# Designing an antibody Fv against a HicA family toxin

The target is the type II toxin-antitoxin system HicA family toxin from Methanococcus maripaludis.

Target sequence: MGNSYKIRKVKSSMKKKGFEEENGGNHLKYYFQDENGNRTSVFTVMSHSWLELKDPYISKISKELNFDDKNQFEKYIECTFSKIDYINVLKKKGILTKE

Starting Fv, numbered sequentially along each chain: VH: EVQLVESGGGLVQPGGSLRLSCAASGYTFILDQIHWVRQAPGKGLEWIGGIDPLDGRTIFSPKFKGRFTISADTSKNTAYLQMNSLRAEDTAVYYCARWRRGQSFNYWGQGTLVTVSS VL: DIQMTQSPSSLSASVGDRVTITCRASSSDRSIFVHWYQQKPGKAPKLLIYSDNNLQSGVPSRFSGSRSGTDFTLTISSLQPEDFATYYCQQDNLSTDTITFGQGTKVEIK

The two are predicted to dock like this:
Amino acid sequence: MGNSYKIRKVKSSMKKKGFEEENGGNHLKYYFQDENGNRTSVFTVMSHSWLELKDPYISKISKELNFDDKNQFEKYIECTFSKIDYINVLKKKGILTKE
Amino acid sequence: EVQLVESGGGLVQPGGSLRLSCAASGYTFILDQIHWVRQAPGKGLEWIGGIDPLDGRTIFSPKFKGRFTISADTSKNTAYLQMNSLRAEDTAVYYCARWRRGQSFNYWGQGTLVTVSS
Amino acid sequence: DIQMTQSPSSLSASVGDRVTITCRASSSDRSIFVHWYQQKPGKAPKLLIYSDNNLQSGVPSRFSGSRSGTDFTLTISSLQPEDFATYYCQQDNLSTDTITFGQGTKVEIK
Repeated sequence: MGNSYKIRKVKSSMKKKGFEEENGGNHLKYYFQDENGNRTSVFTVMSHSWLELKDPYISKISKELNFDDKNQFEKYIECTFSKIDYINVLKKKGILTKE
Repeated sequence: EVQLVESGGGLVQPGGSLRLSCAASGYTFILDQIHWVRQAPGKGLEWIGGIDPLDGRTIFSPKFKGRFTISADTSKNTAYLQMNSLRAEDTAVYYCARWRRGQSFNYWGQGTLVTVSS
Repeated sequence: DIQMTQSPSSLSASVGDRVTITCRASSSDRSIFVHWYQQKPGKAPKLLIYSDNNLQSGVPSRFSGSRSGTDFTLTISSLQPEDFATYYCQQDNLSTDTITFGQGTKVEIK
């Protein structure tokens, strides 16, 4: 059995750590904003109807958001992996420009 | 190593049907989408559509909606393109490609040739 | 739907030349991102640049991408013999989940 997270906590954590929420009609879209506030192509989606987030969606979202593994994404949800840590992952992977 | 291998191409008469397969390996199949892109001889790339194997949702270019369907069998790590009412202009190499949000088509198969001719 | 107009349709160049290929989107939107592919005869396309300017792993640094408004550009800073190929842009519209390829640019030896 994998972990399960209340969707409200997941959404709150993402918004606190640099994601912009946008209503996409059928689902909510989450776009990472760079350090200048510009929308990046790092994004994922979540269902309007979800109450909890669990596998396989944890693994899927973690890969879409370029985490090294799902545990890193889970630490991000639990606020033990910071926005700055995440920016550094994205820069190391070449997804965000250095600077 | 991520690999995508298309199969099922061949010669078919106009009005006929053909099912192409895309066998995926080297990653967890349900975590990324599979899309189909074709290329007629001497022509450019044309997006057909794709499937998310996790929930079975499909998306199509408007041009192909109705004649082509896409499916996946997660027990076989395989996606399918069902083509019906084939016409000569459907003659092309058909590629499958893995798609991930924000990372585009990062892995492609080598393609399978479909020839629609009398 | 976002239309992508790729230009030129072909060009001739010599080894060492700087080559620039442009795709123009029919409208501007912060949800539109453009990707670039190289294709050699008889081979599948190969991703070079994703999301406007991100270099795909294993792709030489002579390839770069940029955007200005509705114009998206692939640049090869110093053309090499292995770079003679056809290049395609492809857009993702993250709001509509639609995908469109440009018509392609054939880069030929002069």

All structures and outcomes here are computed predictions, untested by experiment.

## Variant 1

VH glutamine 103 to arginine and VL asparagine 54 to isoleucine together rank higher than the starting design. VH Arg103 keeps the hydrogen bond that glutamine makes to target Asn66. VL Ile54, like the asparagine, rests against target Ile95, and plausibly suits this hydrophobic neighbour better, although neither replacement is isolated. VH Leu31 loses a backbone hydrogen bond to target Lys60. This variant becomes the baseline.

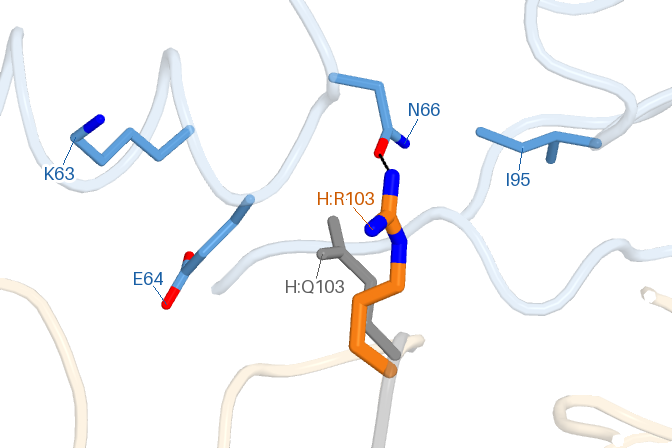
VH glutamine 103 (gray) to arginine (orange), with target Lys63, Glu64, Asn66 and Ile95 (blue). These views use one predicted model apiece and draw its polar contacts as dashes; the discussion ignores those that don't recur across predictions.

## Variant 2

Changing VH arginine 100 to glutamine and VL serine 95 to aspartate brings a large predicted loss. VH Gln100 still touches target Lys63, without arginine's like charge. VL Asp95 keeps the backbone hydrogen bond to target Lys29 and adds a hydrogen bond to target Tyr31, but sits near target Glu22. Repulsion between these acids may contribute to the loss. The pose also shifts, and VH Leu31 leaves target Lys63.

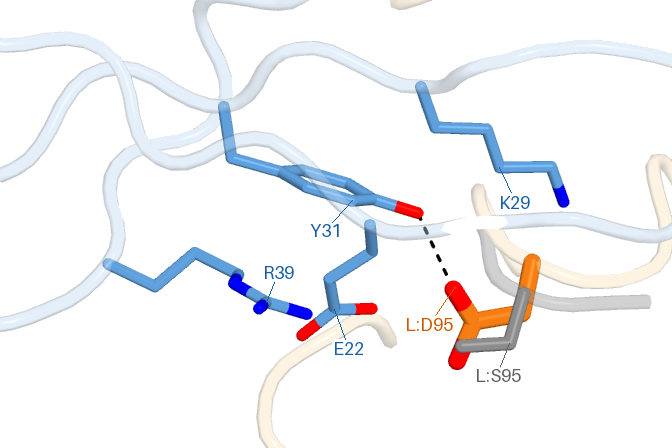
VL serine 95 to aspartate, with target Glu22, Lys29, Tyr31 and Arg39.

## Variant 3

With VH isoleucine 30 to valine and VL serine 51 to lysine, the design ranks far lower. In the baseline, VH Ile30 lies against target Pro56 and VL Ser51 hydrogen-bonds to target Ser41. A long, charged lysine may not fit the serine's place, but the variant cannot be positioned reliably, so its contacts are unknown.

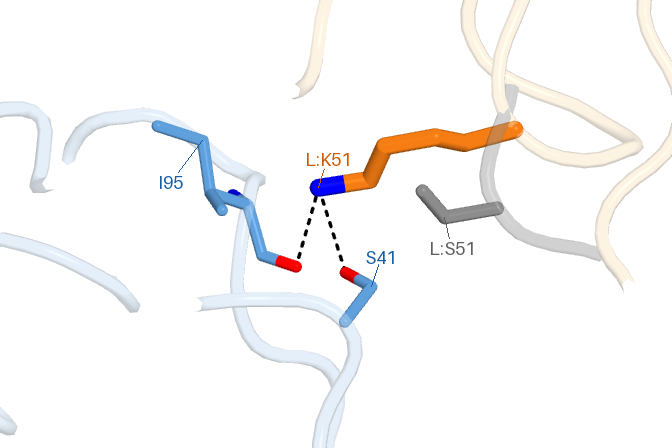
VL serine 51 to lysine, with target Ser41 and Ile95.

## Variant 4

VH arginine 100 to leucine, VH arginine 103 to glutamine and VL serine 95 to proline are predicted to weaken binding greatly. The old residues meet target Lys63, Asn66 and Lys29, respectively, and no dependable complex emerges without them. Proline restricts the backbone and lacks an amide hydrogen, so it could disturb the loop's hydrogen bonding to target Lys29.

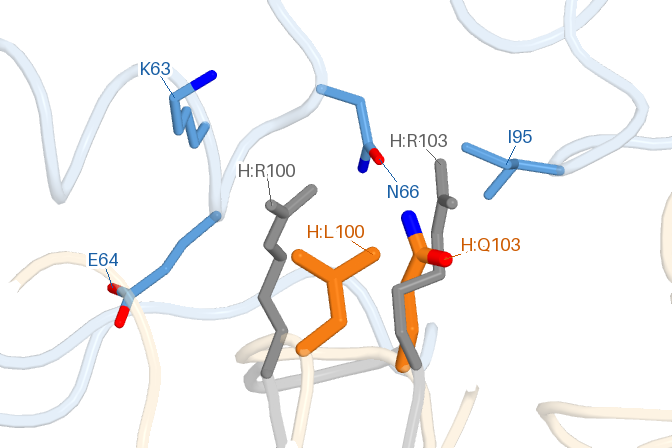
VH arginine 100 to leucine and arginine 103 to glutamine, overlaid on the baseline pose near target Lys63, Glu64 and Asn66.

## Variant 5

A large predicted loss follows VH arginine 101 to valine and VL leucine 94 to tyrosine. VH Arg101 lies against target Phe43 and Val45 and forms a salt bridge with target Glu64, which valine cannot make. VL Leu94 fits against target Tyr31 and Phe43, where tyrosine may be too bulky. Both explanations are tentative because the new pose is uncertain.

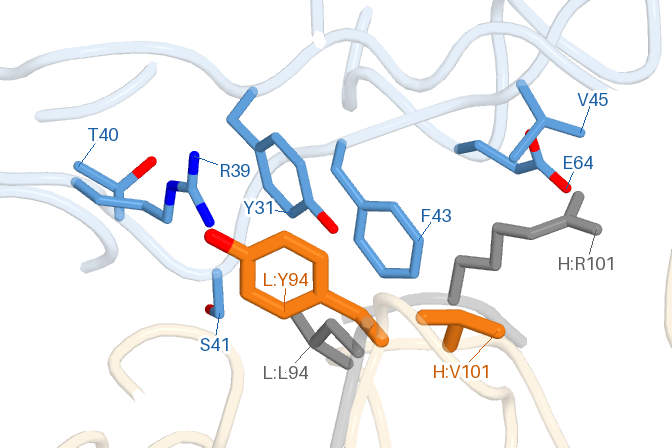
VH arginine 101 to valine and VL leucine 94 to tyrosine, overlaid on the baseline pose near target Tyr31, Phe43 and Glu64.

## Variant 6

Pairing VH glycine 102 to serine with VL phenylalanine 33 to serine ranks far lower. VH Gly102 only grazes target Ser41 and Phe43, while VL Phe33 covers target Thr40 and Ser41. Losing the ring probably removes useful packing, though the variant yields no trustworthy arrangement to inspect.

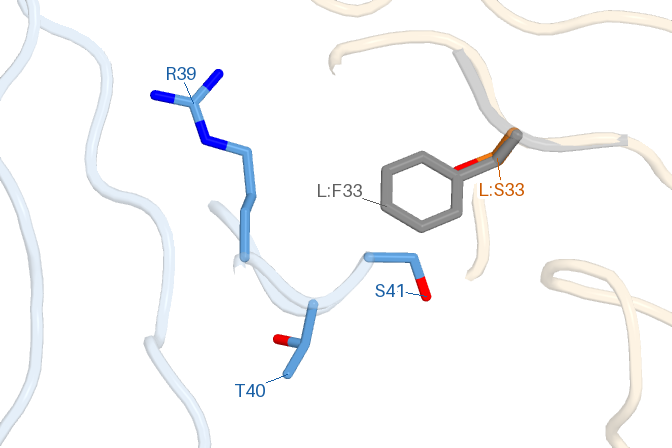
VL phenylalanine 33 to serine, overlaid on the baseline pose near target Arg39, Thr40 and Ser41.

## Variant 7

VH leucine 31 to tyrosine and VH leucine 54 to isoleucine are predicted to strengthen binding. Both keep their neighbours on the target helix: Ser59, Lys60 and Lys63 for VH Tyr31, and Pro56, Tyr57 and Lys60 for VH Ile54. VH Tyr31 also restores the backbone hydrogen bond to target Lys60, and the charge of VH Arg100 no longer crowds target Lys63. The broad ring may suit the lysines' long hydrocarbon stems. Both replacements enter the baseline.

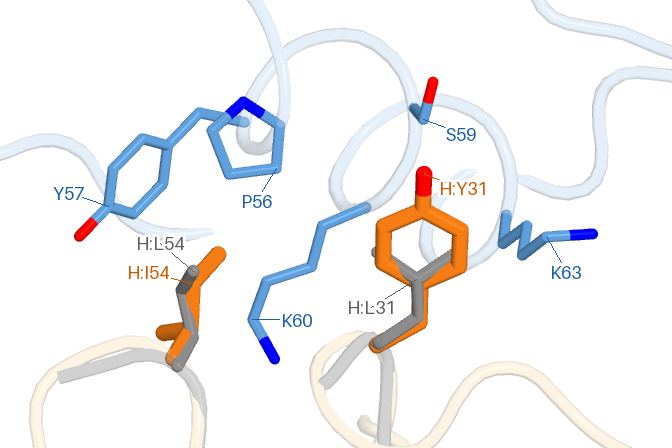
VH leucine 31 to tyrosine and leucine 54 to isoleucine, with target Pro56, Tyr57, Ser59, Lys60 and Lys63.

## Variant 8

Combining VH tyrosine 31 to phenylalanine, VL arginine 30 to glutamate and VL isoleucine 54 to threonine gives a large predicted loss. The pose is unresolved, but charge reversal is a reasonable suspect, since VL Arg30 forms a salt bridge with target Glu20. The other replacements remove a hydroxyl beside the target helix and reduce hydrophobic surface beside target Ile95.

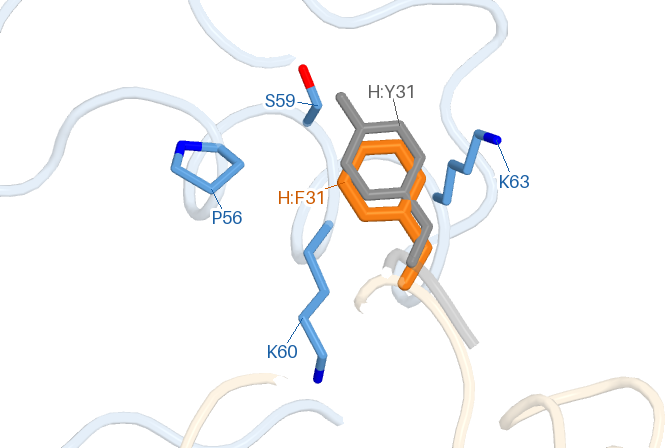
VH tyrosine 31 to phenylalanine, with target Pro56, Ser59, Lys60 and Lys63.

## Variant 9

VH glutamine 33 to phenylalanine, with VL leucine 94 to isoleucine, ranks far below the baseline. VH Gln33 has no consistent target contact, whereas VL Leu94 touches target Tyr31 and Phe43 and makes backbone hydrogen bonds to target Lys29 and Tyr31. With no reliable new pose, the contacts do not explain the drop.

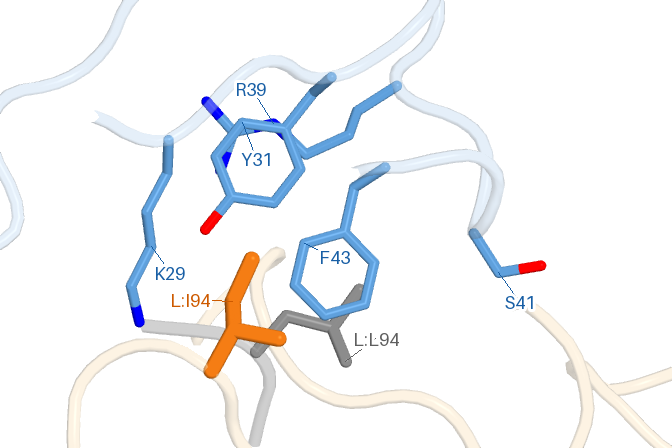
VL leucine 94 to isoleucine, overlaid on the baseline pose near target Lys29, Tyr31 and Phe43.

## Variant 10

Changing VH isoleucine 30 to proline and VH aspartate 55 to asparagine is predicted to weaken binding sharply. VH Ile30 meets target Pro56, and VH Asp55 just brushes target Tyr57. Proline might distort its loop, or the lost charge might matter, but the variant's placement is too uncertain to tell.

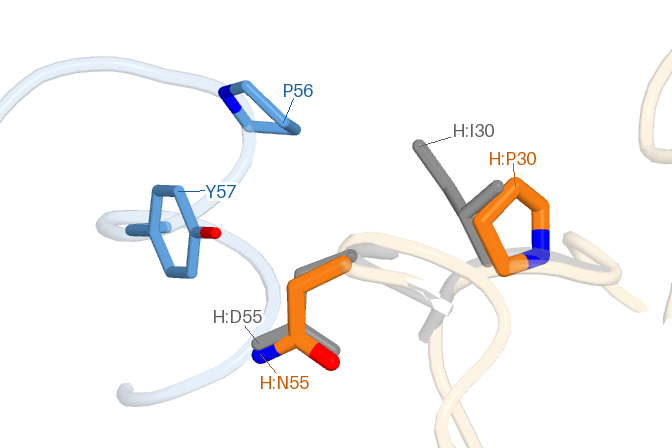
VH isoleucine 30 to proline and aspartate 55 to asparagine, overlaid on the baseline pose near target Pro56 and Tyr57.

## Variant 11

VH serine 104 to glycine, VL aspartate 52 to asparagine and VL leucine 94 to isoleucine produce a predicted gain. The first two positions have no consistent target contact before or after, though indirect effects are possible. VL Ile94 retains leucine's backbone hydrogen bonds and packing while also reaching target Arg39. Its presence here suggests that VH Phe33, or that particular pairing, causes the drop in variant 9. All three replacements join the baseline.

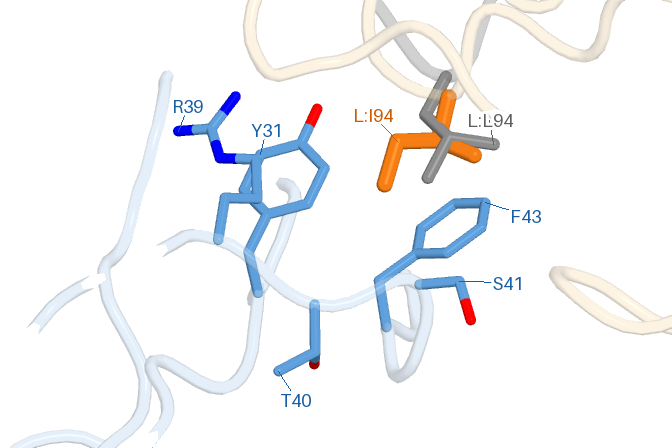
VL leucine 94 to isoleucine, with target Tyr31, Arg39 and Phe43.

## Variant 12

With VH glycine 102 to lysine and VL threonine 96 to isoleucine, the design ranks much lower. VH Gly102 skims target Ser41 and Phe43, and VL Thr96 lightly touches target Lys29. Slight contact need not mean spare room: lysine may crowd the site or disfavour a bend that glycine allows. No credible pose is available to check this.

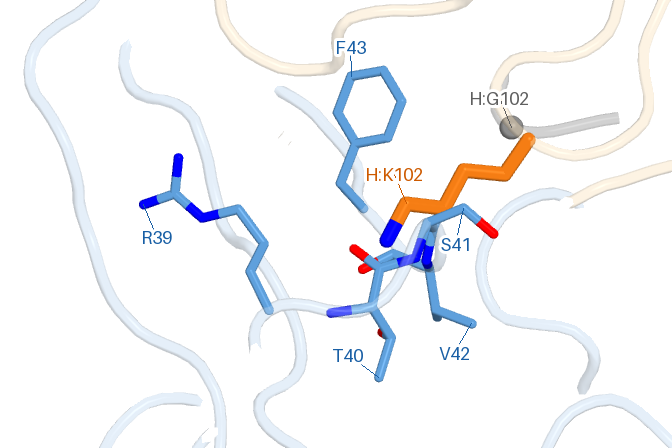
VH glycine 102 to lysine, overlaid on the baseline pose near target Ser41, Val42 and Phe43.

## Variant 13

VH tyrosine 31 to methionine, VH glycine 102 to asparagine and VL isoleucine 54 to glutamine bring a large predicted loss. VH Met31 keeps tyrosine's contacts. VH Asn102 adds hydrogen bonds to the target backbone at Phe43 and Glu64, as VL Gln54 does at Gly94 and Ile95, while VH Arg100 leaves target Lys63. The contacts do not readily explain the drop. Perhaps the new bonds fail to repay the cost of stripping water from polar groups.

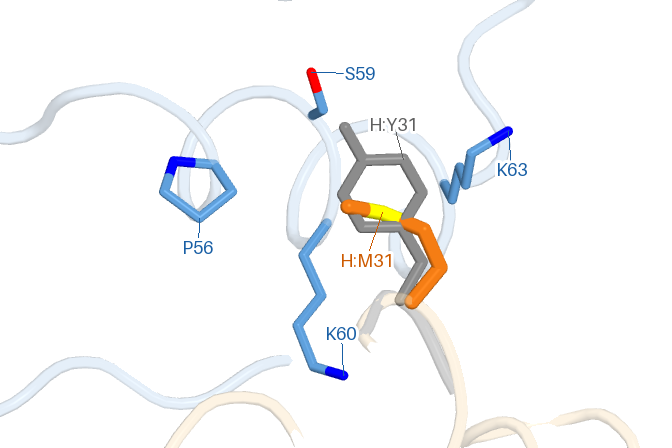
VH tyrosine 31 to methionine, with target Pro56, Ser59, Lys60 and Lys63.

## Variant 14

The variant carrying VH tyrosine 31 to leucine and VH arginine 101 to methionine ranks lower. VH Leu31 stays on the helix but loses the backbone hydrogen bond to target Lys60. VH Met101 still touches target Phe43 and Glu64, but gives up the salt bridge and the contact with target Val45. These losses may outweigh the removal of a like charge near target Lys60.

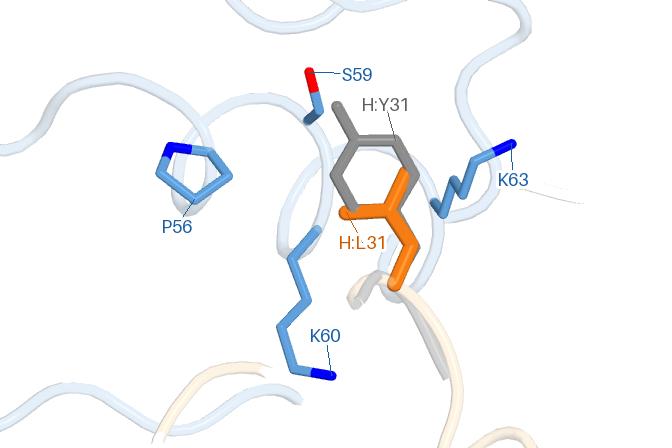
VH tyrosine 31 to leucine, with target Pro56, Ser59, Lys60 and Lys63.

## Variant 15

VH arginine 103 to phenylalanine and VL serine 31 to glycine are predicted to weaken binding greatly. VH Phe103 lies against target Glu64 and Asn66 but loses arginine's hydrogen bond to the latter. VL Gly31 loses serine's hydrogen bond to target Arg39. New hydrogen bonds elsewhere apparently do not compensate, suggesting that at least one of these sites prefers a polar partner.

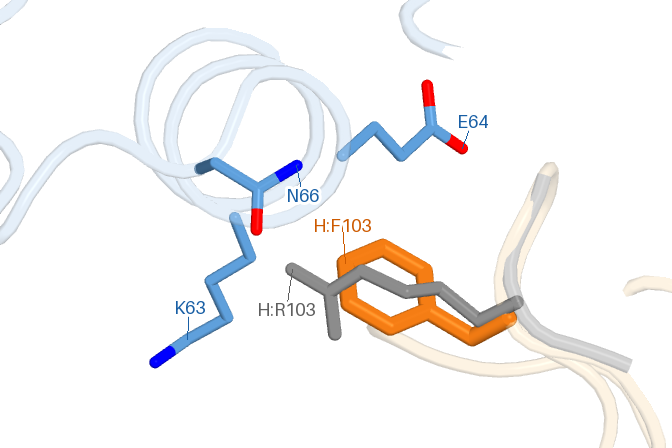
VH arginine 103 to phenylalanine, with target Lys63, Glu64 and Asn66.

## Variant 16

Changing VH tyrosine 31 to leucine, VH isoleucine 54 to leucine and VL isoleucine 94 to leucine gives a large predicted loss. VH Leu54 keeps the same neighbours, but VH Leu31 loses the backbone hydrogen bond to target Lys60. VL Leu94 loses the one to target Tyr31 and trades target Arg39 for Ser41. Side-chain shape may therefore help position the backbone for bonding.

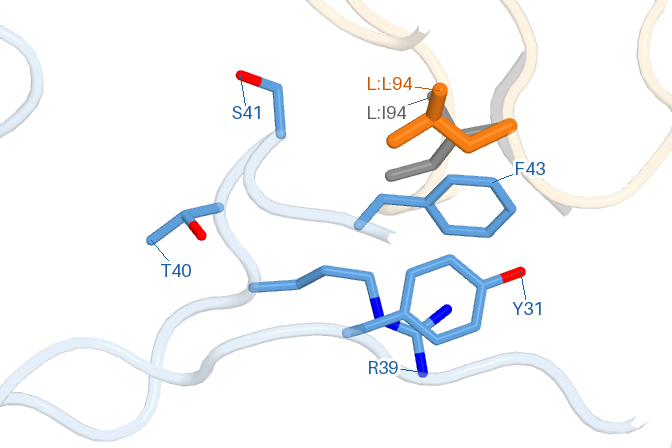
VL isoleucine 94 to leucine, with target Tyr31, Arg39, Ser41 and Phe43.

## What this target wants

Variant 11 is the best design and ranks far above the start. It carries VH Tyr31, Ile54, Arg103 and Gly104, with VL Asn52, Ile54 and Ile94.

Final sequence: VH: EVQLVESGGGLVQPGGSLRLSCAASGYTFIYDQIHWVRQAPGKGLEWIGGIDPIDGRTIFSPKFKGRFTISADTSKNTAYLQMNSLRAEDTAVYYCARWRRGRGFNYWGQGTLVTVSS VL: DIQMTQSPSSLSASVGDRVTITCRASSSDRSIFVHWYQQKPGKAPKLLIYSNNILQSGVPSRFSGSRSGTDFTLTISSLQPEDFATYYCQQDNISTDTITFGQGTKVEIK

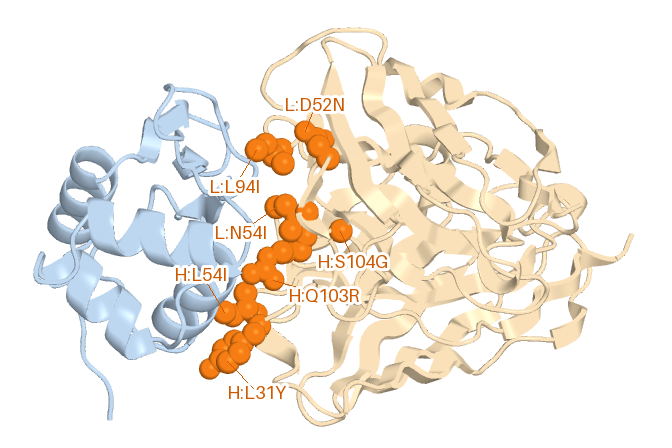
The final complex, with the target pale blue, the binder pale orange and side chains that differ from the start as orange spheres.

Because replacements come in groups, preferences at single positions are inferences. Along the target helix, the predictions favor aliphatic or aromatic packing from VH Ile30, Tyr31 and Ile54, with salt bridges from VH Asp52 to target Lys60 and VH Arg101 to target Glu64. Elsewhere they favor hydrophobic side chains: VL Ile94 against target Tyr31 and Phe43, VL Phe33 over target Thr40 and Ser41, and VL Ile54 beside target Ile95.

Polar partners complete the modelled interface. VL Arg30 and Asp97 pair with target Glu20 and Lys29, while VH Arg103, VL Ser31 and VL Ser51 hydrogen-bond to target Asn66, Arg39 and Ser41, respectively.

The predictions discourage removing these partners, enlarging VH Gly102, placing an acid near target Glu22, or putting proline at VH position 30 or VL position 95. They favor refining side-chain shape while preserving the existing salt bridges and backbone hydrogen bonds.